Nanobody design against an HMA domain-containing protein

The target, an HMA domain-containing protein from a Gammaproteobacteria bacterium: MNMVQVYISETLNANRLRDVKDMMLTIPHVHNVEFNDKLPHDMLVEFDANYNVPISIVKKLENEGIHLDIISA

The starting nanobody, numbered sequentially along its chain: QVQLQESGGGLVQAGGSLRLSCAASGSSISNYLVGWYRQAPGKQRELVAVIVRAVPFYADSVKGRFTISRDNAKNTVYLQMDSLRPEDTAVYYCNAVPLRGGGAEYWGQGTQVTVSS

Predicted starting complex, target first:
């Protein structure tokens, strides 16, 4: 099991944050996604380490026009 | 578009070390998500490690033994493989996926790693 902290550059409203969380949960091998509603730029994604989930996160967010950085593992 | 050339494979005894290189040309490797995969005979290709900018991620079977790193000045990604086991025997492939845009992913031709007991 692995975890990644994702920083989202845009300030997303509550509906959009929910949409992003749901989208991340559709990625195969993602087990949990958490946003801090008070600090809505930081997303934590827990995933199976044996799969390249980080590439899927980046591609899905980029497809939505959302800019991100991977901060830590 | 980017071209990838793997090197550094070979025959090594169990417990030994090898360093694989993935040299990129035609584009800066800093614009890509770069990973190492491996495929043993009769098995599916599996993730070994991926580096997103400076943050590494490892498959469970290699954690603590392998280290992925990137040298942007040399346009090269490395896989340092320590404490090698016979189970690490495979063809190792470098893979690059554009960080932005929809472009195709790119693969190297592979380098053979054989670990004898």
């Amino acid at each position: 099991m692995n975890m990644v902290q994702v920083y989202i550059s845009e300030t997303l409203n509550a509906n959009r944050l929910r949409d992003v969380k749901d989208m991340m949960l559709t990625i195969p091998h993602v087990h949990n996604v958490e946003f801090n509603d008070k600090l809505p730029h930081d997303m934590l994604v827990e995933f199976d380490a044996n799969y390249n989930v980080p590439i899927s996160i980046v591609k899905k967010l980029e497809n939505e026009g959302i800019h991100l950085d991977i901060i830590s593992a | 578009q980017v071209q990838l050339q793997e090197s550094g494979g070979g025959l090594v005894q169990a417990g030994g070390s090898l360093r694989l290189s993935c040299a990129a040309s035609g584009s800066s490797i800093s614009n890509y998500l770069v990973g190492w995969y491996r495929q043993a005979p009769g098995k599916q290709r599996e993730l070994v490690a991926v580096i997103v900018r400076a943050v590494p991620f490892y498959a469970d079977s290699v954690k603590g033994r392998f280290t992925i790193s990137r040298d942007n000045a040399k346009n090269t990604v490395y896989l340092q493989m320590d404490s090698l086991r016979p189970e690490d025997t495979a063809v190792y492939y470098c893979n690059a996926v554009p960080l932005r845009g929809g472009g195709a992913e790119y693969w190297g031709q592979g380098t053979q790693v054989t670990v004898s007991s």

All structures here are computed, and every effect on binding is an estimate from them that has not been tested experimentally.

Step 1. F57Y ranks far worse than the starting design, which serves as the template until a variant improves on it. The binder's F57, in CDR2, lies against the target's V4, F47, P54 and I70, a hydrophobic patch. With tyrosine, the binder can no longer be placed reliably on the target. The only addition is a hydroxyl, which may be hard to accommodate among these nonpolar groups.

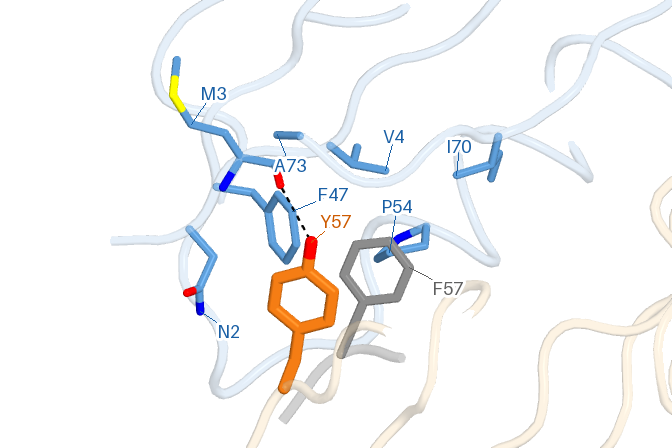
F57Y near target N2, V4, F47, P54 and I70, with the old side chain in gray, the new one in orange and target residues in blue. In every panel, a dashed line is a polar contact in that particular model; the discussion ignores those that don't recur across predictions.

Step 2. F57I scores about level with the template and is not kept. Isoleucine holds on to the target's F47 and reaches A49, but gives up V4, P54 and I70. The binder repositions, gaining contacts with target P54, I71 and H67 through other residues while losing some, including the backbone hydrogen bond from its G101 to target K59. An aromatic ring is apparently not essential at 57, provided the replacement is suitably nonpolar.

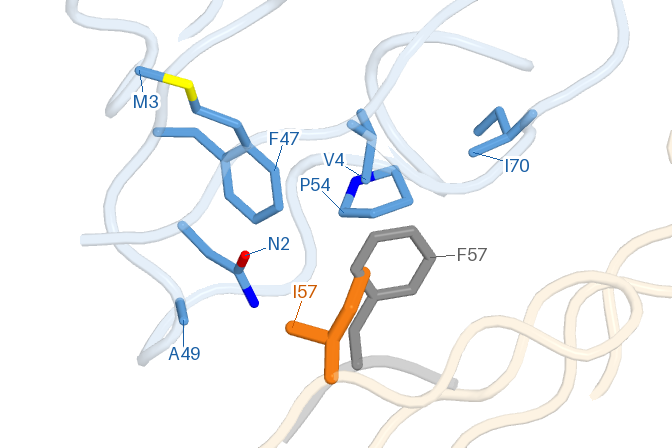
F57I with target V4, F47, A49, P54 and I70.

Step 3. V55L is predicted to diminish binding sharply. The binder's V55, also in CDR2, rests on target I70, in a strand, and on nearby S72. The leucine variant has no dependable modelled placement. Leucine is just as nonpolar but is longer and branches farther from the backbone, so size or shape is the likely difficulty.

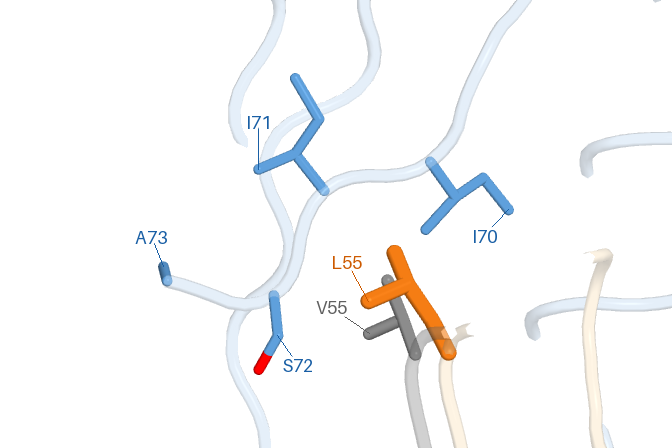
V55L beside target I70, I71, S72 and A73.

Step 4. With V55T, the modelled interface deteriorates severely. Threonine has nearly the shape of valine, with a hydroxyl in place of a methyl, yet no trustworthy complex emerges to replace the one in which V55 meets target I70 and S72. Taken with step 3, this suggests that the position needs both a compact shape and a nonpolar surface.

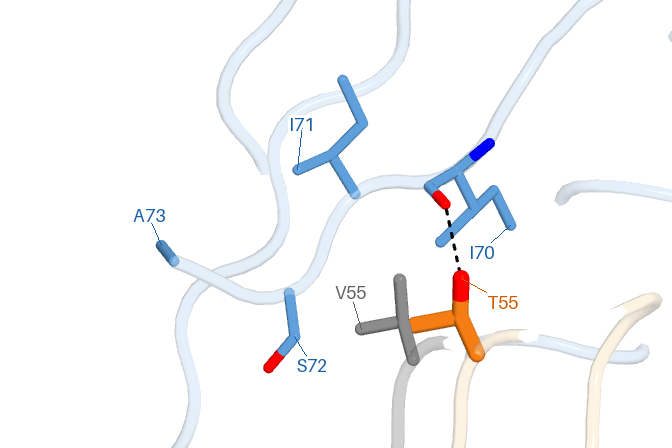
V55T alongside target I70 through A73.

Step 5. The F57M/G101H variant is expected to be a much weaker binder. It removes the ring from the target's hydrophobic patch and adds a side chain to G101 in CDR3, whose backbone hydrogen-bonds to target K59. Where this variant would sit is uncertain. Methionine may be too flexible, or histidine may restrict a loop that relies on glycine, but the two effects cannot be separated.

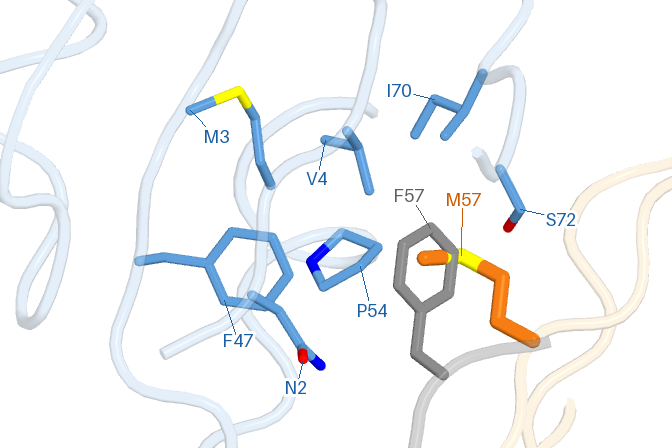
F57M among target V4, F47, P54 and I70.

Step 6. F57H/R100Y scores far below the template. Histidine brings a polar ring to the nonpolar patch that F57 covers, while tyrosine replaces the CDR3 arginine that leans on target E62, removing a positive charge beside an acid. The prediction settles on no convincing arrangement, and either swap could be responsible.

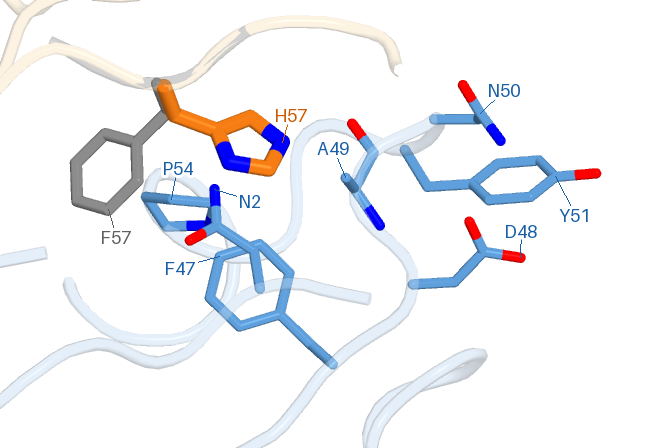
F57H, with the variant overlaid on the earlier design's pose, near target F47, A49, Y51 and P54.

Step 7. P98D ranks worse than the template. The binder's P98, in CDR3, only grazes target K59, and aspartate makes no lasting contact at all. Binder E105 gains a salt bridge to K59, but G101 loses its backbone hydrogen bond to that residue. The loop seems to rearrange unfavorably, and an extra negative charge may be unwelcome near the target helix that carries E62.

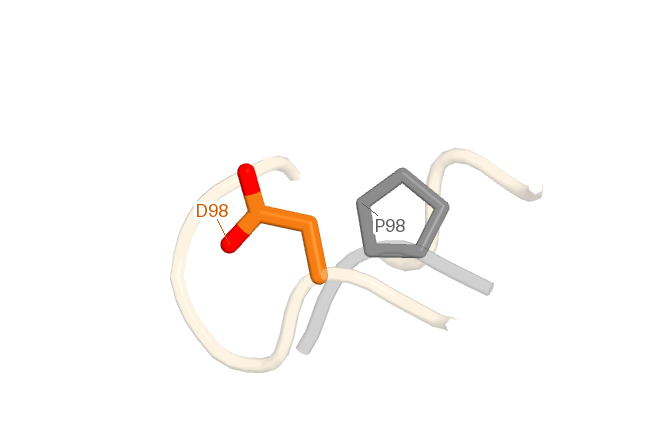
P98D, with no target residue close enough to be drawn.

Step 8. V50H is predicted to diminish binding greatly. The binder's V50, at the start of CDR2, touches target N52, a loop residue also met by framework Y37 and L47. With histidine there, the model cannot position the binder with confidence. A larger, polar ring probably crowds this closely surrounded spot.

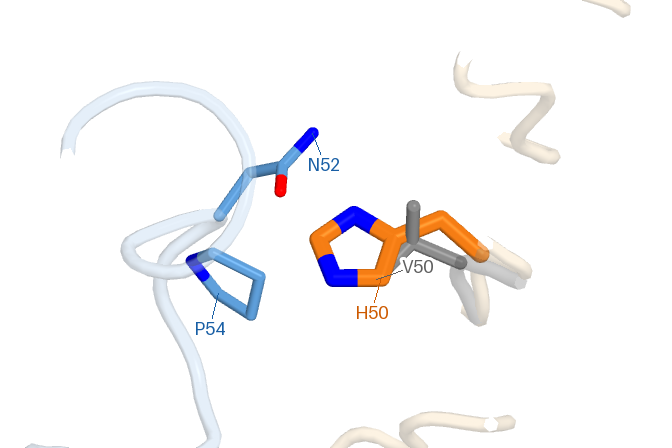
V50H, with the variant overlaid on the earlier design's pose, next to target N52 and P54.

Step 9. The modelled interface deteriorates badly with V52I/G101N. In the template, CDR2 residue V52 sits against target I70 and the G101 backbone bonds to target K59, whereas the variant yields no reliable complex. The extra carbon at 52 may not fit, or the loop may miss its glycine. Step 5 also changes G101, but it too includes another swap, so glycine's role remains a suspicion.

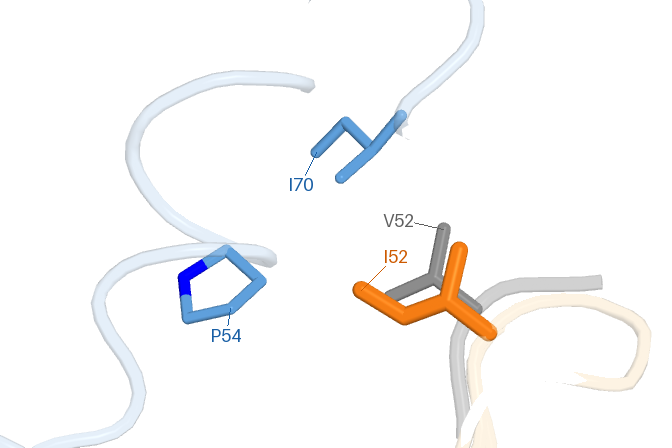
V52I facing target P54 and I70.

Step 10. On its own, R100A ranks far worse. Cutting the arginine back to a methyl removes the long side chain lying against target E62, and the binder's placement becomes uncertain. Reach, positive charge or both probably help hold CDR3 at this end of the helix. The result also shows that losing R100 could be enough to explain step 6.

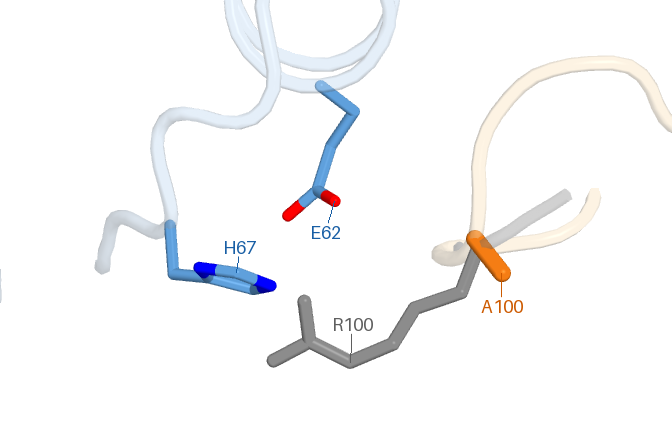
R100A near target E62 and H67.

Step 11. P56I/P98K is predicted to boost binding greatly, and it becomes the new template. Neither new side chain makes much contact: I56 in CDR2 brushes target N2, where proline had no consistent partner, and K98 skims target V58 and E62 instead of K59. The binder as a whole settles differently. Its R100 gains a hydrogen bond to target S9, its L33 trades V58 for P54, and its F57 leaves V4 and I70 for A49. Removing the prolines may free the loops to fit better, and lysine may suit the acidic E62, but neither swap can be credited alone.

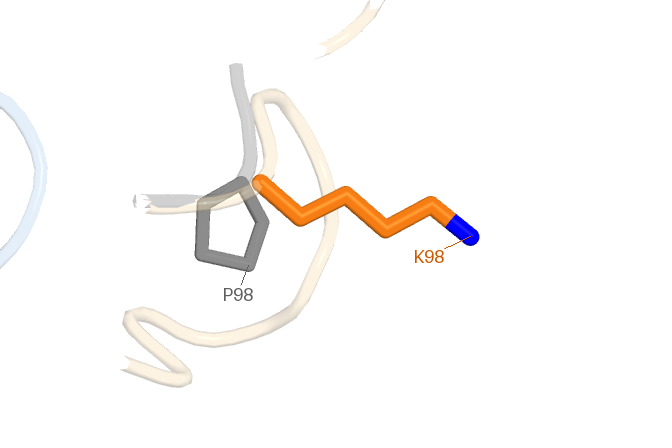
P98K, with the old binder overlaid on the new pose and no target residue near enough to be drawn.

Step 12. G103A leaves predicted binding essentially unchanged and is not adopted. In the new template, this CDR3 residue hydrogen-bonds to target E62 through its backbone. Alanine preserves that bond and adds a contact with target K59. There is evidently room for a methyl, though filling it brings no clear benefit.

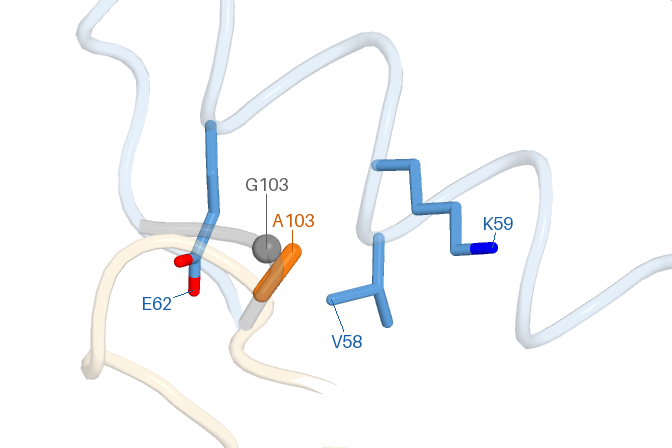
G103A against target V58, K59 and E62.

Step 13. I56T ranks about the same as the template, so I56 stays. Isoleucine's faint contact with target N2 disappears, and threonine finds no regular partner. The gain in step 11 therefore seems not to depend on a hydrophobic side chain at 56, although the removal of proline could still matter.

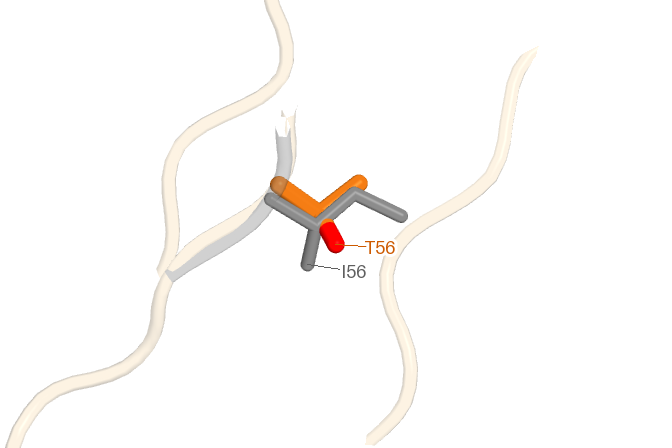
I56T, with no target residue within drawing range.

Step 14. R100K scores on a par with the template, which keeps its arginine. Lysine loses the hydrogen bond to target S9, retains the backbone bond to E62 and lies against H67. The S9 bond thus looks dispensable. Together with step 10, though that uses the earlier template, this suggests that a long, positively charged side chain is what counts.

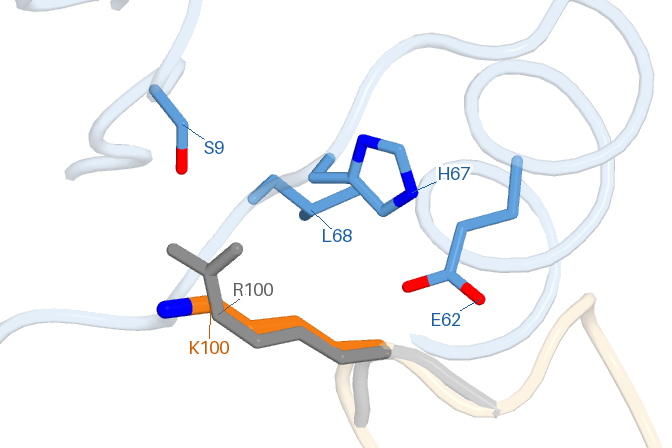
R100K surrounded by target S9, E62, H67 and L68.

Step 15. The V55I variant is expected to be a weaker binder. Valine in this template touches target I70, while isoleucine reaches V4, I71 and S72 as well. The wider contact does not explain the poorer result. As with leucine, the extra bulk may be awkward, so touching more of the target is no guarantee of a better fit.

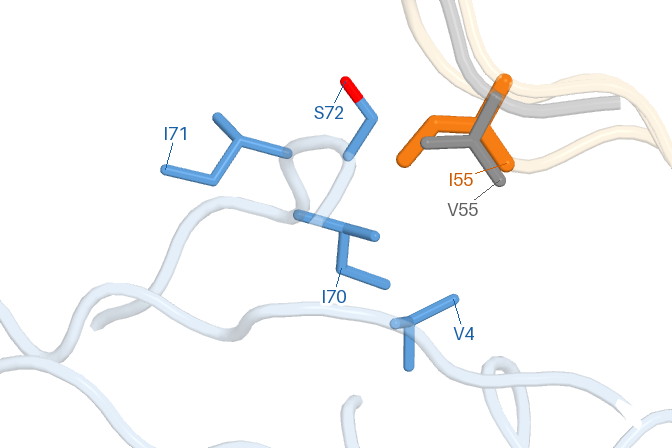
V55I with target V4, I70, I71 and S72.

Step 16. With A54E, the modelled interface improves, and the swap joins the template. Alanine at this CDR2 position has no persistent target contact, and glutamate only just reaches S72. The neighboring binder residue R53, however, now lies closely against target D69. Glutamate may help indirectly, by adjusting the loop or orienting that arginine, since its own contact seems too slight to account for the gain.

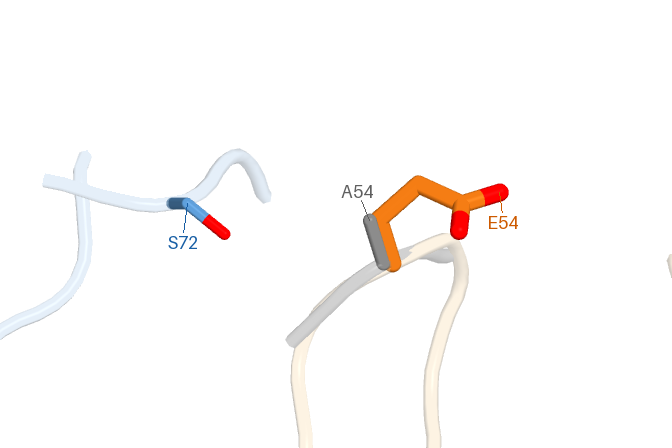
A54E beside target S72.

Step 17. F57Y, tried on the updated template, scores far below it. This time the complex can be read: tyrosine keeps phenylalanine's contacts with target F47, A49 and P54 and adds a hydrogen bond to N52. Elsewhere, binder R53 loses its close packing with D69, V55 loses I71 and R100 loses H67. Accommodating the hydroxyl appears to loosen the opposite side of the interface, a cost that the new bond does not repay.

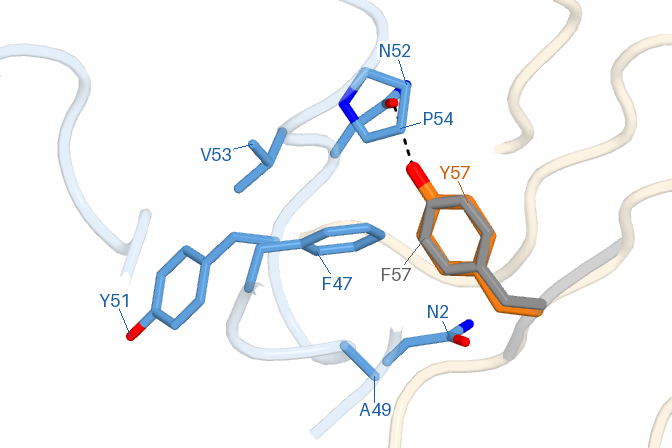
F57Y near target F47, A49, Y51, N52 and P54.

Step 18. L33I is predicted to boost binding and is carried into the template. Leucine at this CDR1 position touches P54 and I55 at the start of a target helix. Isoleucine keeps both and adds V58, one turn along, restoring a contact lost in step 11. With size and polarity unchanged, the benefit probably comes from a branching pattern that better matches this nonpolar face.

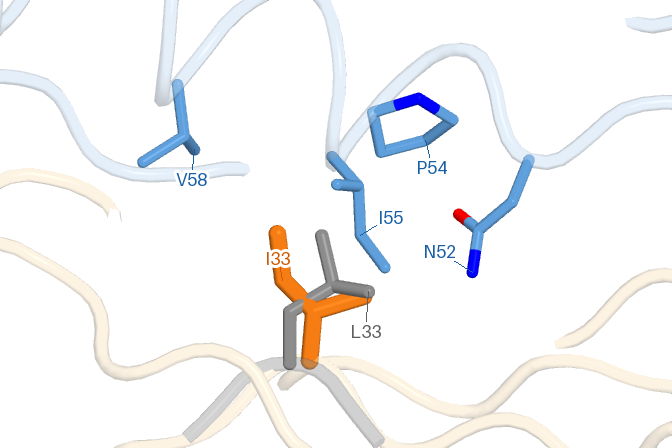
L33I against target N52, P54, I55 and V58.

Step 19. V55Y/G101K ranks far worse, leaving the template as it is. Tyrosine replaces the small valine nestled against target I70, I71 and S72, and lysine replaces a glycine whose backbone now bonds to target E62. No credible binding arrangement is found. Bulk at 55 would fit the earlier results there, but the lost glycine may contribute too.

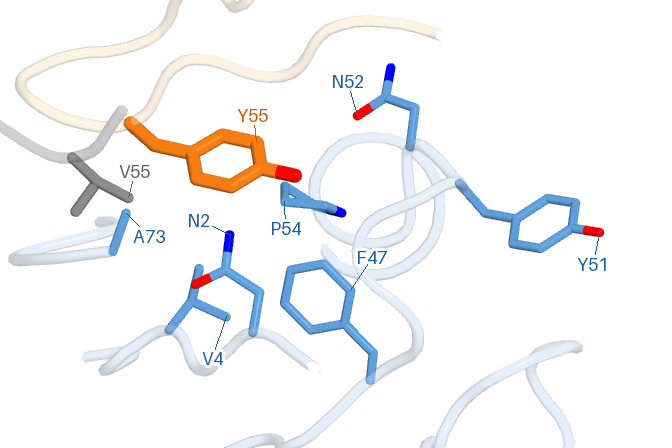
V55Y with target V4, F47, N52, P54 and A73.

The best design is the template from step 18, which carries L33I/A54E/P56I/P98K, ranks far better than the start and has a confidently predicted interface.

Its sequence: QVQLQESGGGLVQAGGSLRLSCAASGSSISNYIVGWYRQAPGKQRELVAVIVREVIFYADSVKGRFTISRDNAKNTVYLQMDSLRPEDTAVYYCNAVKLRGGGAEYWGQGTQVTVSS

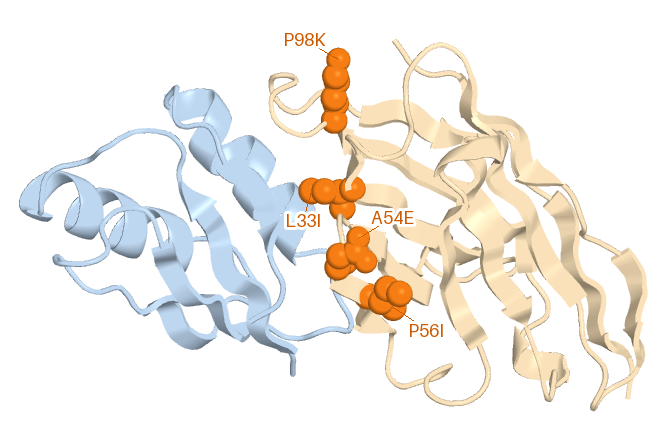
The whole final complex, with the target in pale blue, the binder in pale orange and the side chains that differ from the start as orange spheres.

Against this target, the predictions favor a closely fitted nonpolar center. Binder position 33 does better with isoleucine than leucine against target P54, I55 and V58, with binder V97 also meeting I55. Position 57 needs a nonpolar side chain against target F47 and its neighbors: phenylalanine serves, and isoleucine matches it on the starting design. Position 55 does best with valine along target I70 to S72, with binder V52 also resting on I70.

Polar contacts surround this center. Binder Y37 and D60 hydrogen-bond to target N52 and N50, and binder R53 and E105 form salt bridges with target D69 and K59, although none of these binder residues is varied. Position 100 favors arginine or lysine, and the backbone from 100 to 102 hydrogen-bonds to target E62. At the margins, the predictions favor glutamate at 54 and the joint replacement of the prolines at 56 and 98, with isoleucine or threonine at 56 and lysine at 98.

The swaps to avoid are tyrosine at 57, larger or polar residues at 55, histidine at 50, alanine at 100 and aspartate at 98. Keeping G101 is prudent, since every variant that replaces it ranks far worse, though always alongside another swap. Throughout, the predictions favor side chains that preserve the fit of the whole interface over those that merely add a local contact.